Nanobody variants against a Lysinibacillus methyltransferase

The target was a class I SAM-dependent methyltransferase from Lysinibacillus.

Target sequence: MKPHNFENNLQTYNNPSDYDALYANYQDDLHYIQRYLGTKKDPIIELACGTGRIAIPLATHGIPVFGIDLHEGMIQHAIEKAQKQNVEVQFIVQDCTQLQLPITTKFMYMTGNSFQHFLTNDSQNALLQSVKKNLQPGGEFLFDTRNTILSELSVIDKYEEQTVTSNGEQRITFHREEYNPVTQILTCHAVHQQGGKIYEDFILLRYTYPLEMMRLLQQNGFDLVHLYGTWQKHEFHAQSPSMIVHVRSL

Starting nanobody: EVQLVESGGGLVQPGGSLTLSCAASGSNFSRYLLAWYRQAPGKKRELVAGINSGLSENYMDSVKGRFTISRDNAKNSVYLQMNSLRAEDTAVYYCTAERESPRDGGPPGYWGQGTLVTVSS

All structures and effects on binding described here were computed, and are best read as plausible estimates rather than measurements.

1. The swap p.Asn58Met replaced a CDR2 asparagine that lay against target Asn25 and Tyr26. It appeared to have no effect on predicted binding, so the starting design remained the reference, the basis for further swaps. In a shifted pose, methionine kept both neighbours and reached target Leu22, a nonpolar contact that evidently brought no net gain.

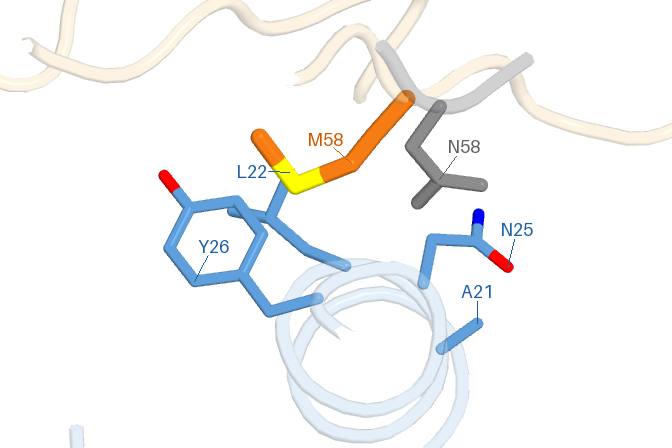
The swap p.Asn58Met, with the old side chain in gray, the new one in orange, and target Ala21, Leu22, Asn25 and Tyr26 in blue. In every panel, a dashed line is a polar contact in that particular model; the description keeps to bonds found in a majority of the models.

2. This mutant combined p.Glu98Gly and p.Arg103Gly in CDR3. Glu98 had no steady partner, whereas Arg103 formed a salt bridge with target Asp201, hydrogen-bonded to the target's Cys188 backbone and rested on its Ala190 and Ile203. Relative to the reference, the pair made the nanobody a poorer predicted binder. No reliable pose emerged. Losing the arginine's contacts was a likely cause, although the glycines may also have loosened the loop.

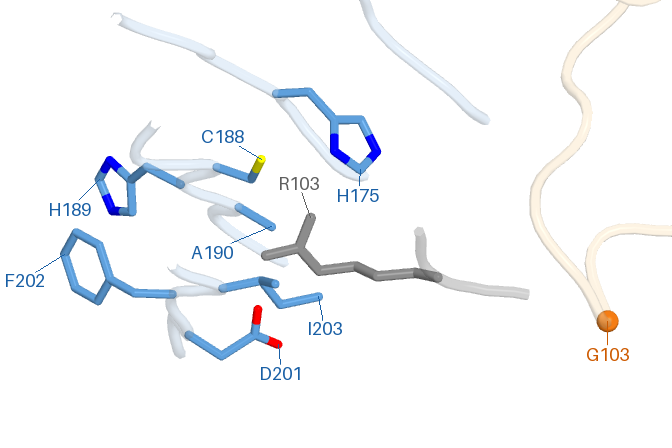
The swap p.Arg103Gly, laid onto the reference pose near target Cys188, Ala190, Asp201 and Ile203.

3. The swap p.Ser56Leu altered a CDR2 serine that touched target Tyr26 and hydrogen-bonded to target Asp28. The leucine form was predicted to perform far worse than the reference. It could not be placed with confidence, perhaps because a purely nonpolar side chain offered the aspartate no hydrogen bond.

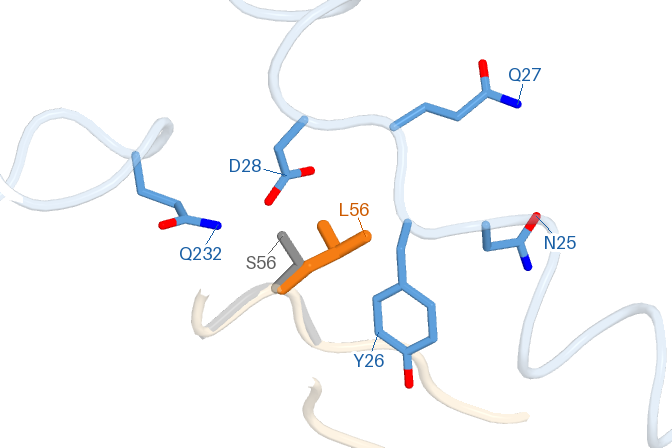
The swap p.Ser56Leu, laid onto the reference pose near target Tyr26, Gln27 and Asp28.

4. The swaps p.Glu57Thr and p.Arg103Trp changed a CDR2 glutamate that grazed target Tyr26 and the CDR3 arginine paired with target Asp201. Together they appeared to improve predicted binding, and both entered the reference. Thr57 made only glancing contacts, while Trp103 spread across target His175, Cys188, His189, Ala190, His192, Asp201, Phe202 and Ile203. A broad indole ring plausibly suited this strand surface better than a salt bridge did. Removing a negative charge near target Asp28 may also have helped, and the two effects were not separated.

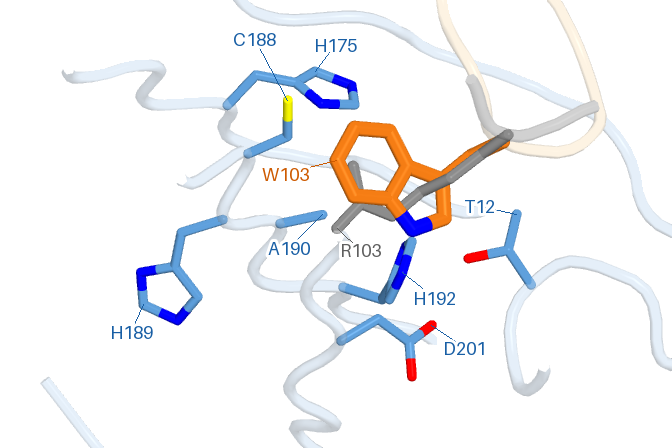
The swap p.Arg103Trp, with target His175, Cys188, His189, Ala190, His192 and Asp201.

5. This mutant carried p.Ile51Trp in CDR2 and p.Pro107Lys in CDR3. Ile51 had brushed target Tyr26, and Pro107 had no steady contact in the reference. The swaps made the nanobody a far poorer predicted binder. It adopted a different pose, with Trp51 lacking a steady partner and Lys107 just reaching target Glu161. Either added bulk or the loss of a rigid proline may have distorted the binding loops.

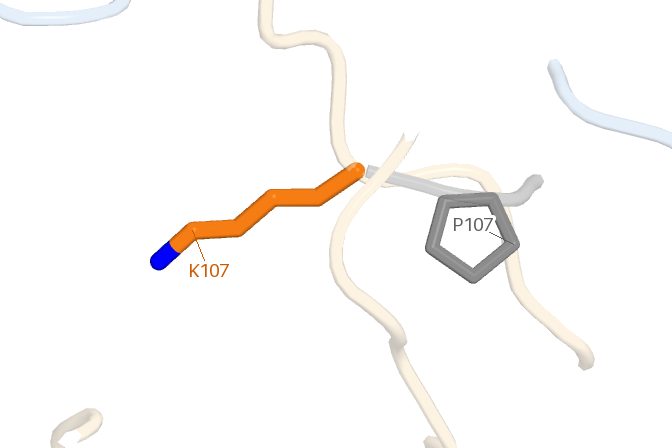
The swap p.Pro107Lys, with the reference laid onto the new pose and no target residue near enough to draw.

6. The CDR3 swaps p.Glu100Ile and p.Asp104Tyr replaced residues in light contact with target Tyr159 and Glu161, respectively. This form was computed to perform far worse than the reference. It had no dependable pose, and the loss of such slight contacts did not explain the result.

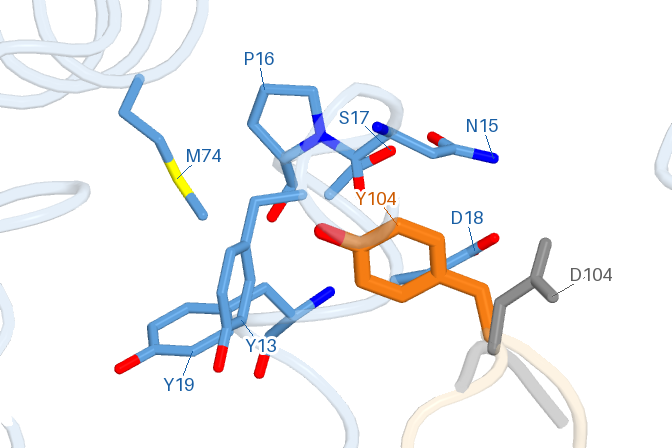
The swap p.Asp104Tyr, laid onto the reference pose near target Tyr13, Asn15, Asp18 and Tyr19.

7. The swap p.Pro108Arg replaced a CDR3 proline with no steady target contact. It appeared to impair predicted binding. The pose shifted, Arg108 met target Leu10 and Glu161, and binder Tyr37 engaged target Asp18, while binder Leu55 lost its backbone hydrogen bond to target Gln232. The proline's hold on loop shape may have been worth more than the added contacts.

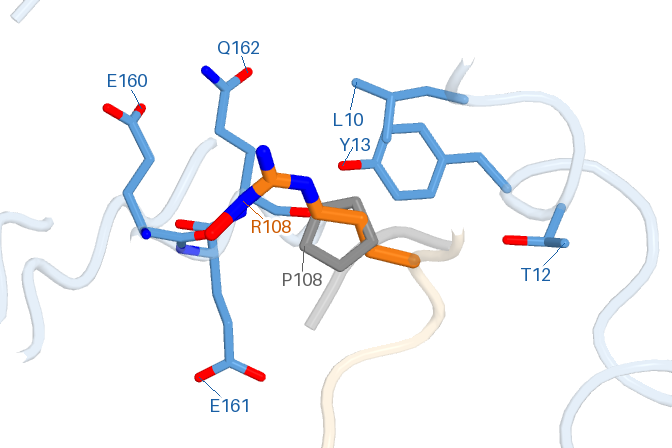
The swap p.Pro108Arg, with the reference laid onto the new pose near target Leu10, Thr12 and Glu161.

8. The swap p.Ser56Arg changed the CDR2 serine lying against target Tyr26 and Asp28. Relative to the reference, it made the nanobody a much poorer predicted binder, with no trustworthy pose. Opposite charge alone was apparently insufficient beside this acidic patch, possibly because the long, flexible arginine fitted its shape poorly.

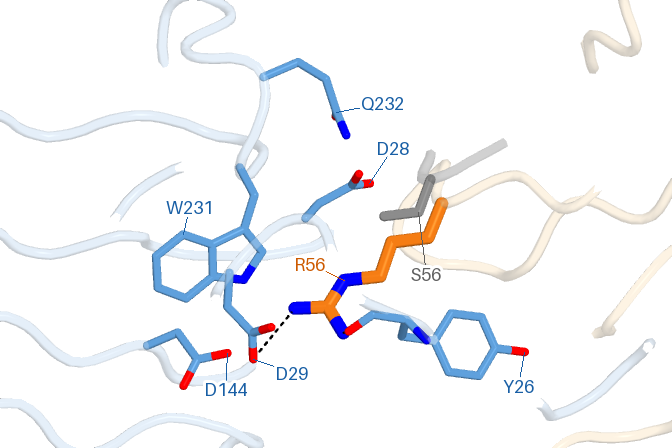
The swap p.Ser56Arg, with target Tyr26, Asp28, Asp29, Asp144 and Trp231.

9. The swap p.Ser101Ile altered a CDR3 serine that skimmed target Tyr159, Glu161 and His175. The isoleucine form was expected to perform worse than the reference. In a shifted pose, Ile101 only grazed target Tyr159 and Ile203. Binder Ser30 gained packing against target Glu152, but binder Trp103 left target His189, suggesting that the branched side chain had nudged the loop out of place.

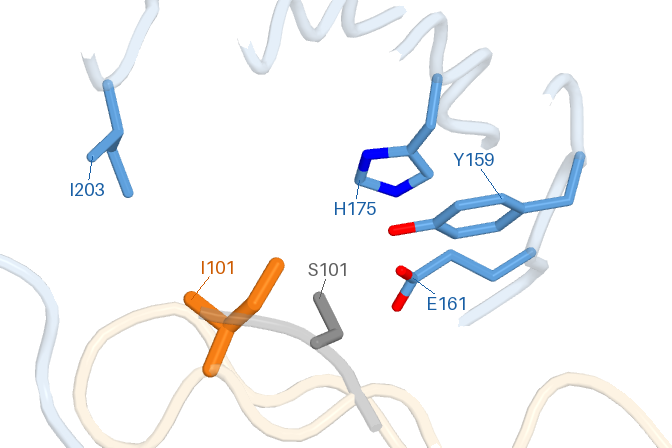
The swap p.Ser101Ile, with target Tyr159, Glu161, His175 and Ile203.

10. This mutant paired p.Leu55Tyr in CDR2 with p.Arg99Tyr in CDR3. Leu55 had rested on target Thr230 and Pro241, its backbone hydrogen-bonded to target Gln232. Arg99 had formed salt bridges with target Asp157 and Glu177 and lain against target Tyr159. The swaps appeared to impair predicted binding severely, and no convincing pose was found. Tyrosine could not replace the arginine's charge, although crowding at position 55 might also have contributed.

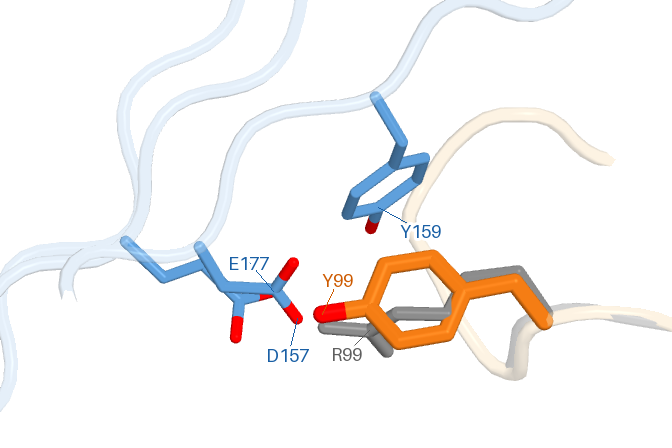
The swap p.Arg99Tyr, laid onto the reference pose near target Asp157, Tyr159 and Glu177.

11. The swaps p.Leu55Gly and p.Trp103Arg removed the leucine touching target Thr230 and Pro241 and the tryptophan covering the strands around target Ala190. Relative to the reference, they made the nanobody a far poorer predicted binder. Its placement was uncertain. Packing was presumably lost at two separate patches, so neither swap could be blamed alone.

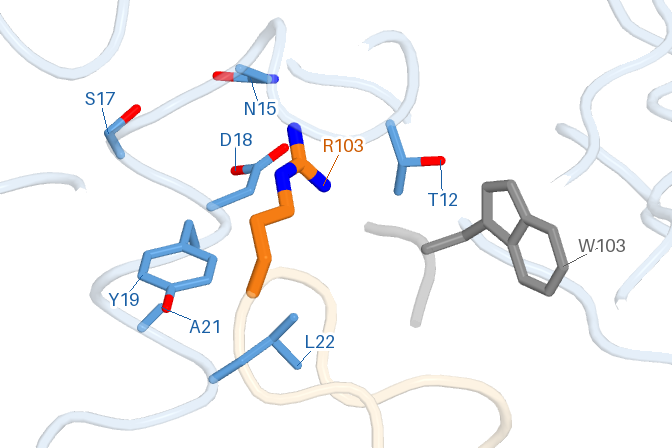
The swap p.Trp103Arg, laid onto the reference pose near target Thr12, Asn15, Asp18 and Leu22.

12. The swap p.Asn28Lys replaced a CDR1 asparagine that hydrogen-bonded to target Asp157. The lysine form was predicted to perform better than the reference and took its place. Lys28 had no steady partner in this model, but binder Leu47 met target Ala21, and the backbones of binder Glu100 and Gly106 hydrogen-bonded to target Tyr159 and Tyr23, respectively. Attraction to the nearby acidic surface was a possible reason, though the lysine's own contacts did not establish it.

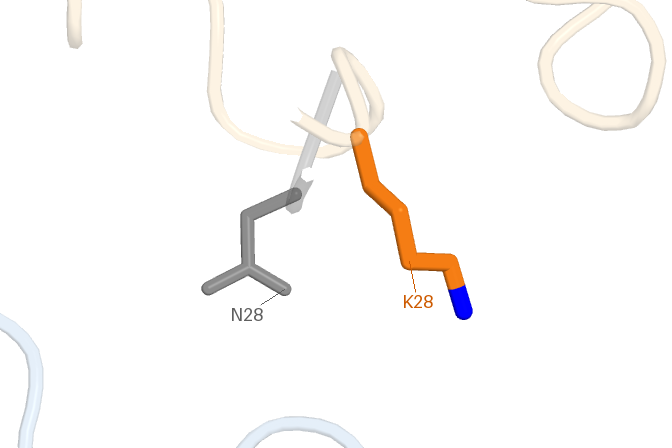
The swap p.Asn28Lys, with the earlier binder laid onto the new pose and no target residue near enough to draw.

13. The swap p.Glu100His changed a CDR3 residue whose backbone hydrogen-bonded to target Tyr159. It appeared to impair predicted binding greatly, leaving no reliable pose. A backbone contact did not explain such sensitivity to the side chain; the glutamate may instead have supported the loop's conformation.

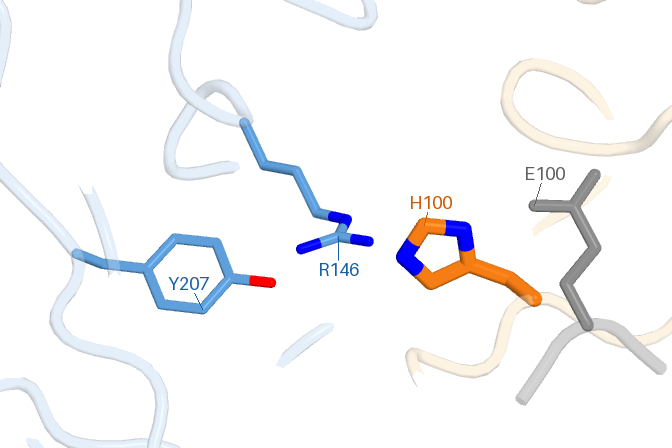
The swap p.Glu100His, with target Arg146 and Tyr207.

14. This mutant combined p.Ser56Tyr in CDR2 with p.Asp104Gly in CDR3. Ser56 had lain against target Tyr26 and Asp28, and Asp104 had brushed target Glu161 and Thr163. Relative to the reference, the pair made the nanobody a better predicted binder, and both swaps were kept. Tyr56 retained the serine's neighbours and added packing and hydrogen bonds with target Asp29 and Trp231. Gly104 grazed target Tyr23, while binder Gly106 and Pro108 lost their respective contacts with target Tyr23 and Leu22. A rigid ring tipped with a hydroxyl plausibly supplied a fit that leucine and arginine had not, although removing an acid near target Glu161 may also have helped.

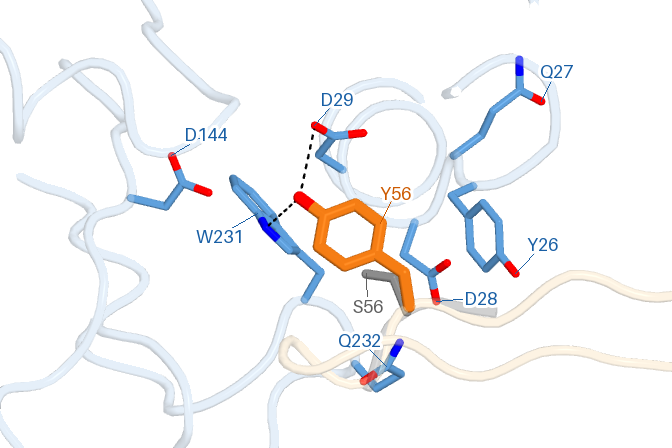
The swap p.Ser56Tyr, with target Tyr26, Asp28, Asp29 and Trp231.

15. The swaps p.Ser30Gly and p.Glu100Gly removed a CDR1 serine hydrogen-bonded to target Glu152 and the CDR3 glutamate, which now only skimmed target Tyr159. This form was computed to perform far worse than the reference and could not be placed reliably. The result fitted the earlier sensitivity at position 100, but loss of the serine's bond could have added to it.

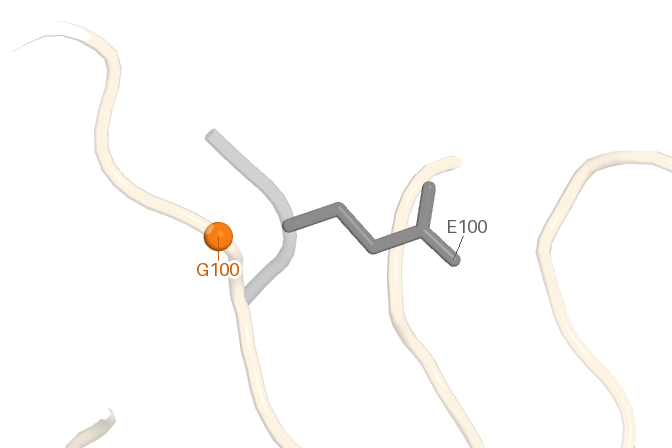
The swap p.Glu100Gly, laid onto the reference pose with no target residue near enough to draw.

16. The swaps p.Ser53Pro and p.Arg99Asn altered a CDR2 serine that grazed target Pro241 and the CDR3 arginine bridging target Asp157 and Glu177. They appeared to impair predicted binding severely. In a shifted pose, Pro53 settled against target Pro241, and Asn99 still touched target Tyr159 but formed no salt bridges. Binder Lys28 moved from target Glu152 to Glu177, binder Arg31 did the reverse, and binder Leu55 left target Thr230. The missing charge probably unsettled this network, although an effect of the proline could not be excluded.

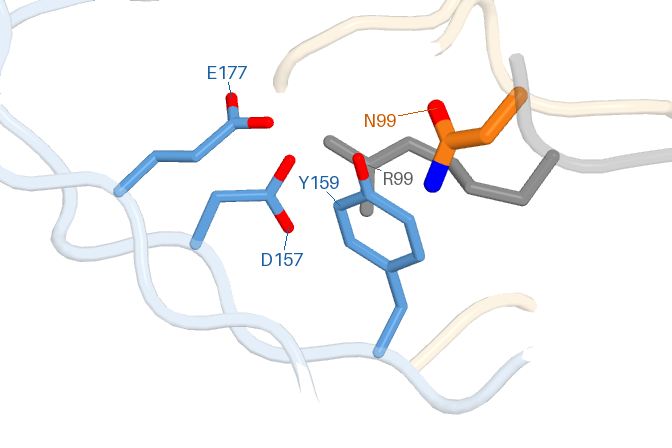
The swap p.Arg99Asn, with target Asp157, Tyr159 and Glu177.

The best design overall was mutant 14, which carried p.Asn28Lys, p.Ser56Tyr, p.Glu57Thr, p.Arg103Trp and p.Asp104Gly. Its interface was modelled with confidence, and it was predicted to bind far better than the starting nanobody.

Its sequence was: EVQLVESGGGLVQPGGSLTLSCAASGSKFSRYLLAWYRQAPGKKRELVAGINSGLYTNYMDSVKGRFTISRDNAKNSVYLQMNSLRAEDTAVYYCTAERESPWGGGPPGYWGQGTLVTVSS

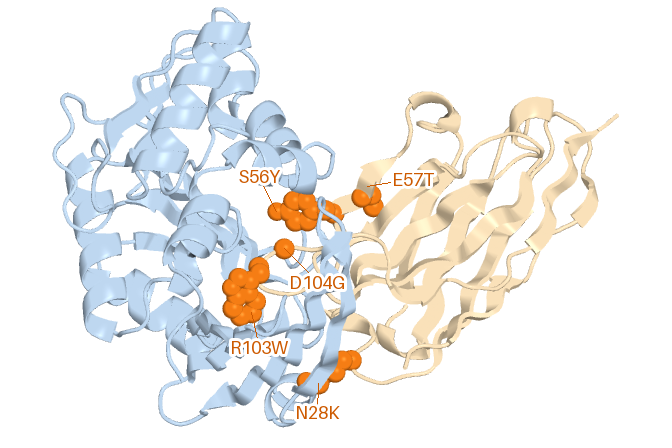
The whole final complex, with the target in pale blue, the binder in pale orange and the side chains that differ from the start as orange spheres.

The predictions favored positive and polar side chains facing the target's acidic patch. In the best design, binder Arg99 paired with target Asp157 and Glu177, binder Arg31 with target Glu177, and binder Ser30 hydrogen-bonded to target Glu152. In that model, binder Lys28 also formed a salt bridge with target Asp157 and hydrogen-bonded to the backbones of target Glu152 and Val155.

Elsewhere they favored designs with aromatic residues, though each arrived with a second swap: tryptophan at binder position 103 over the strands around target Ala190, and a hydrogen-bonding tyrosine at 56 beside target Asp29 and Trp231. Binder Leu33, Leu55 and Pro102 supplied nonpolar packing, and position 58 accepted asparagine or methionine. The changes to avoid in the binder were leucine or arginine at 56, isoleucine at 101 and arginine at 108. Every mutant that replaced Leu55, Arg99 or Glu100 also fared far worse, so the predictions favored keeping all three, even though Glu100 scarcely met the target.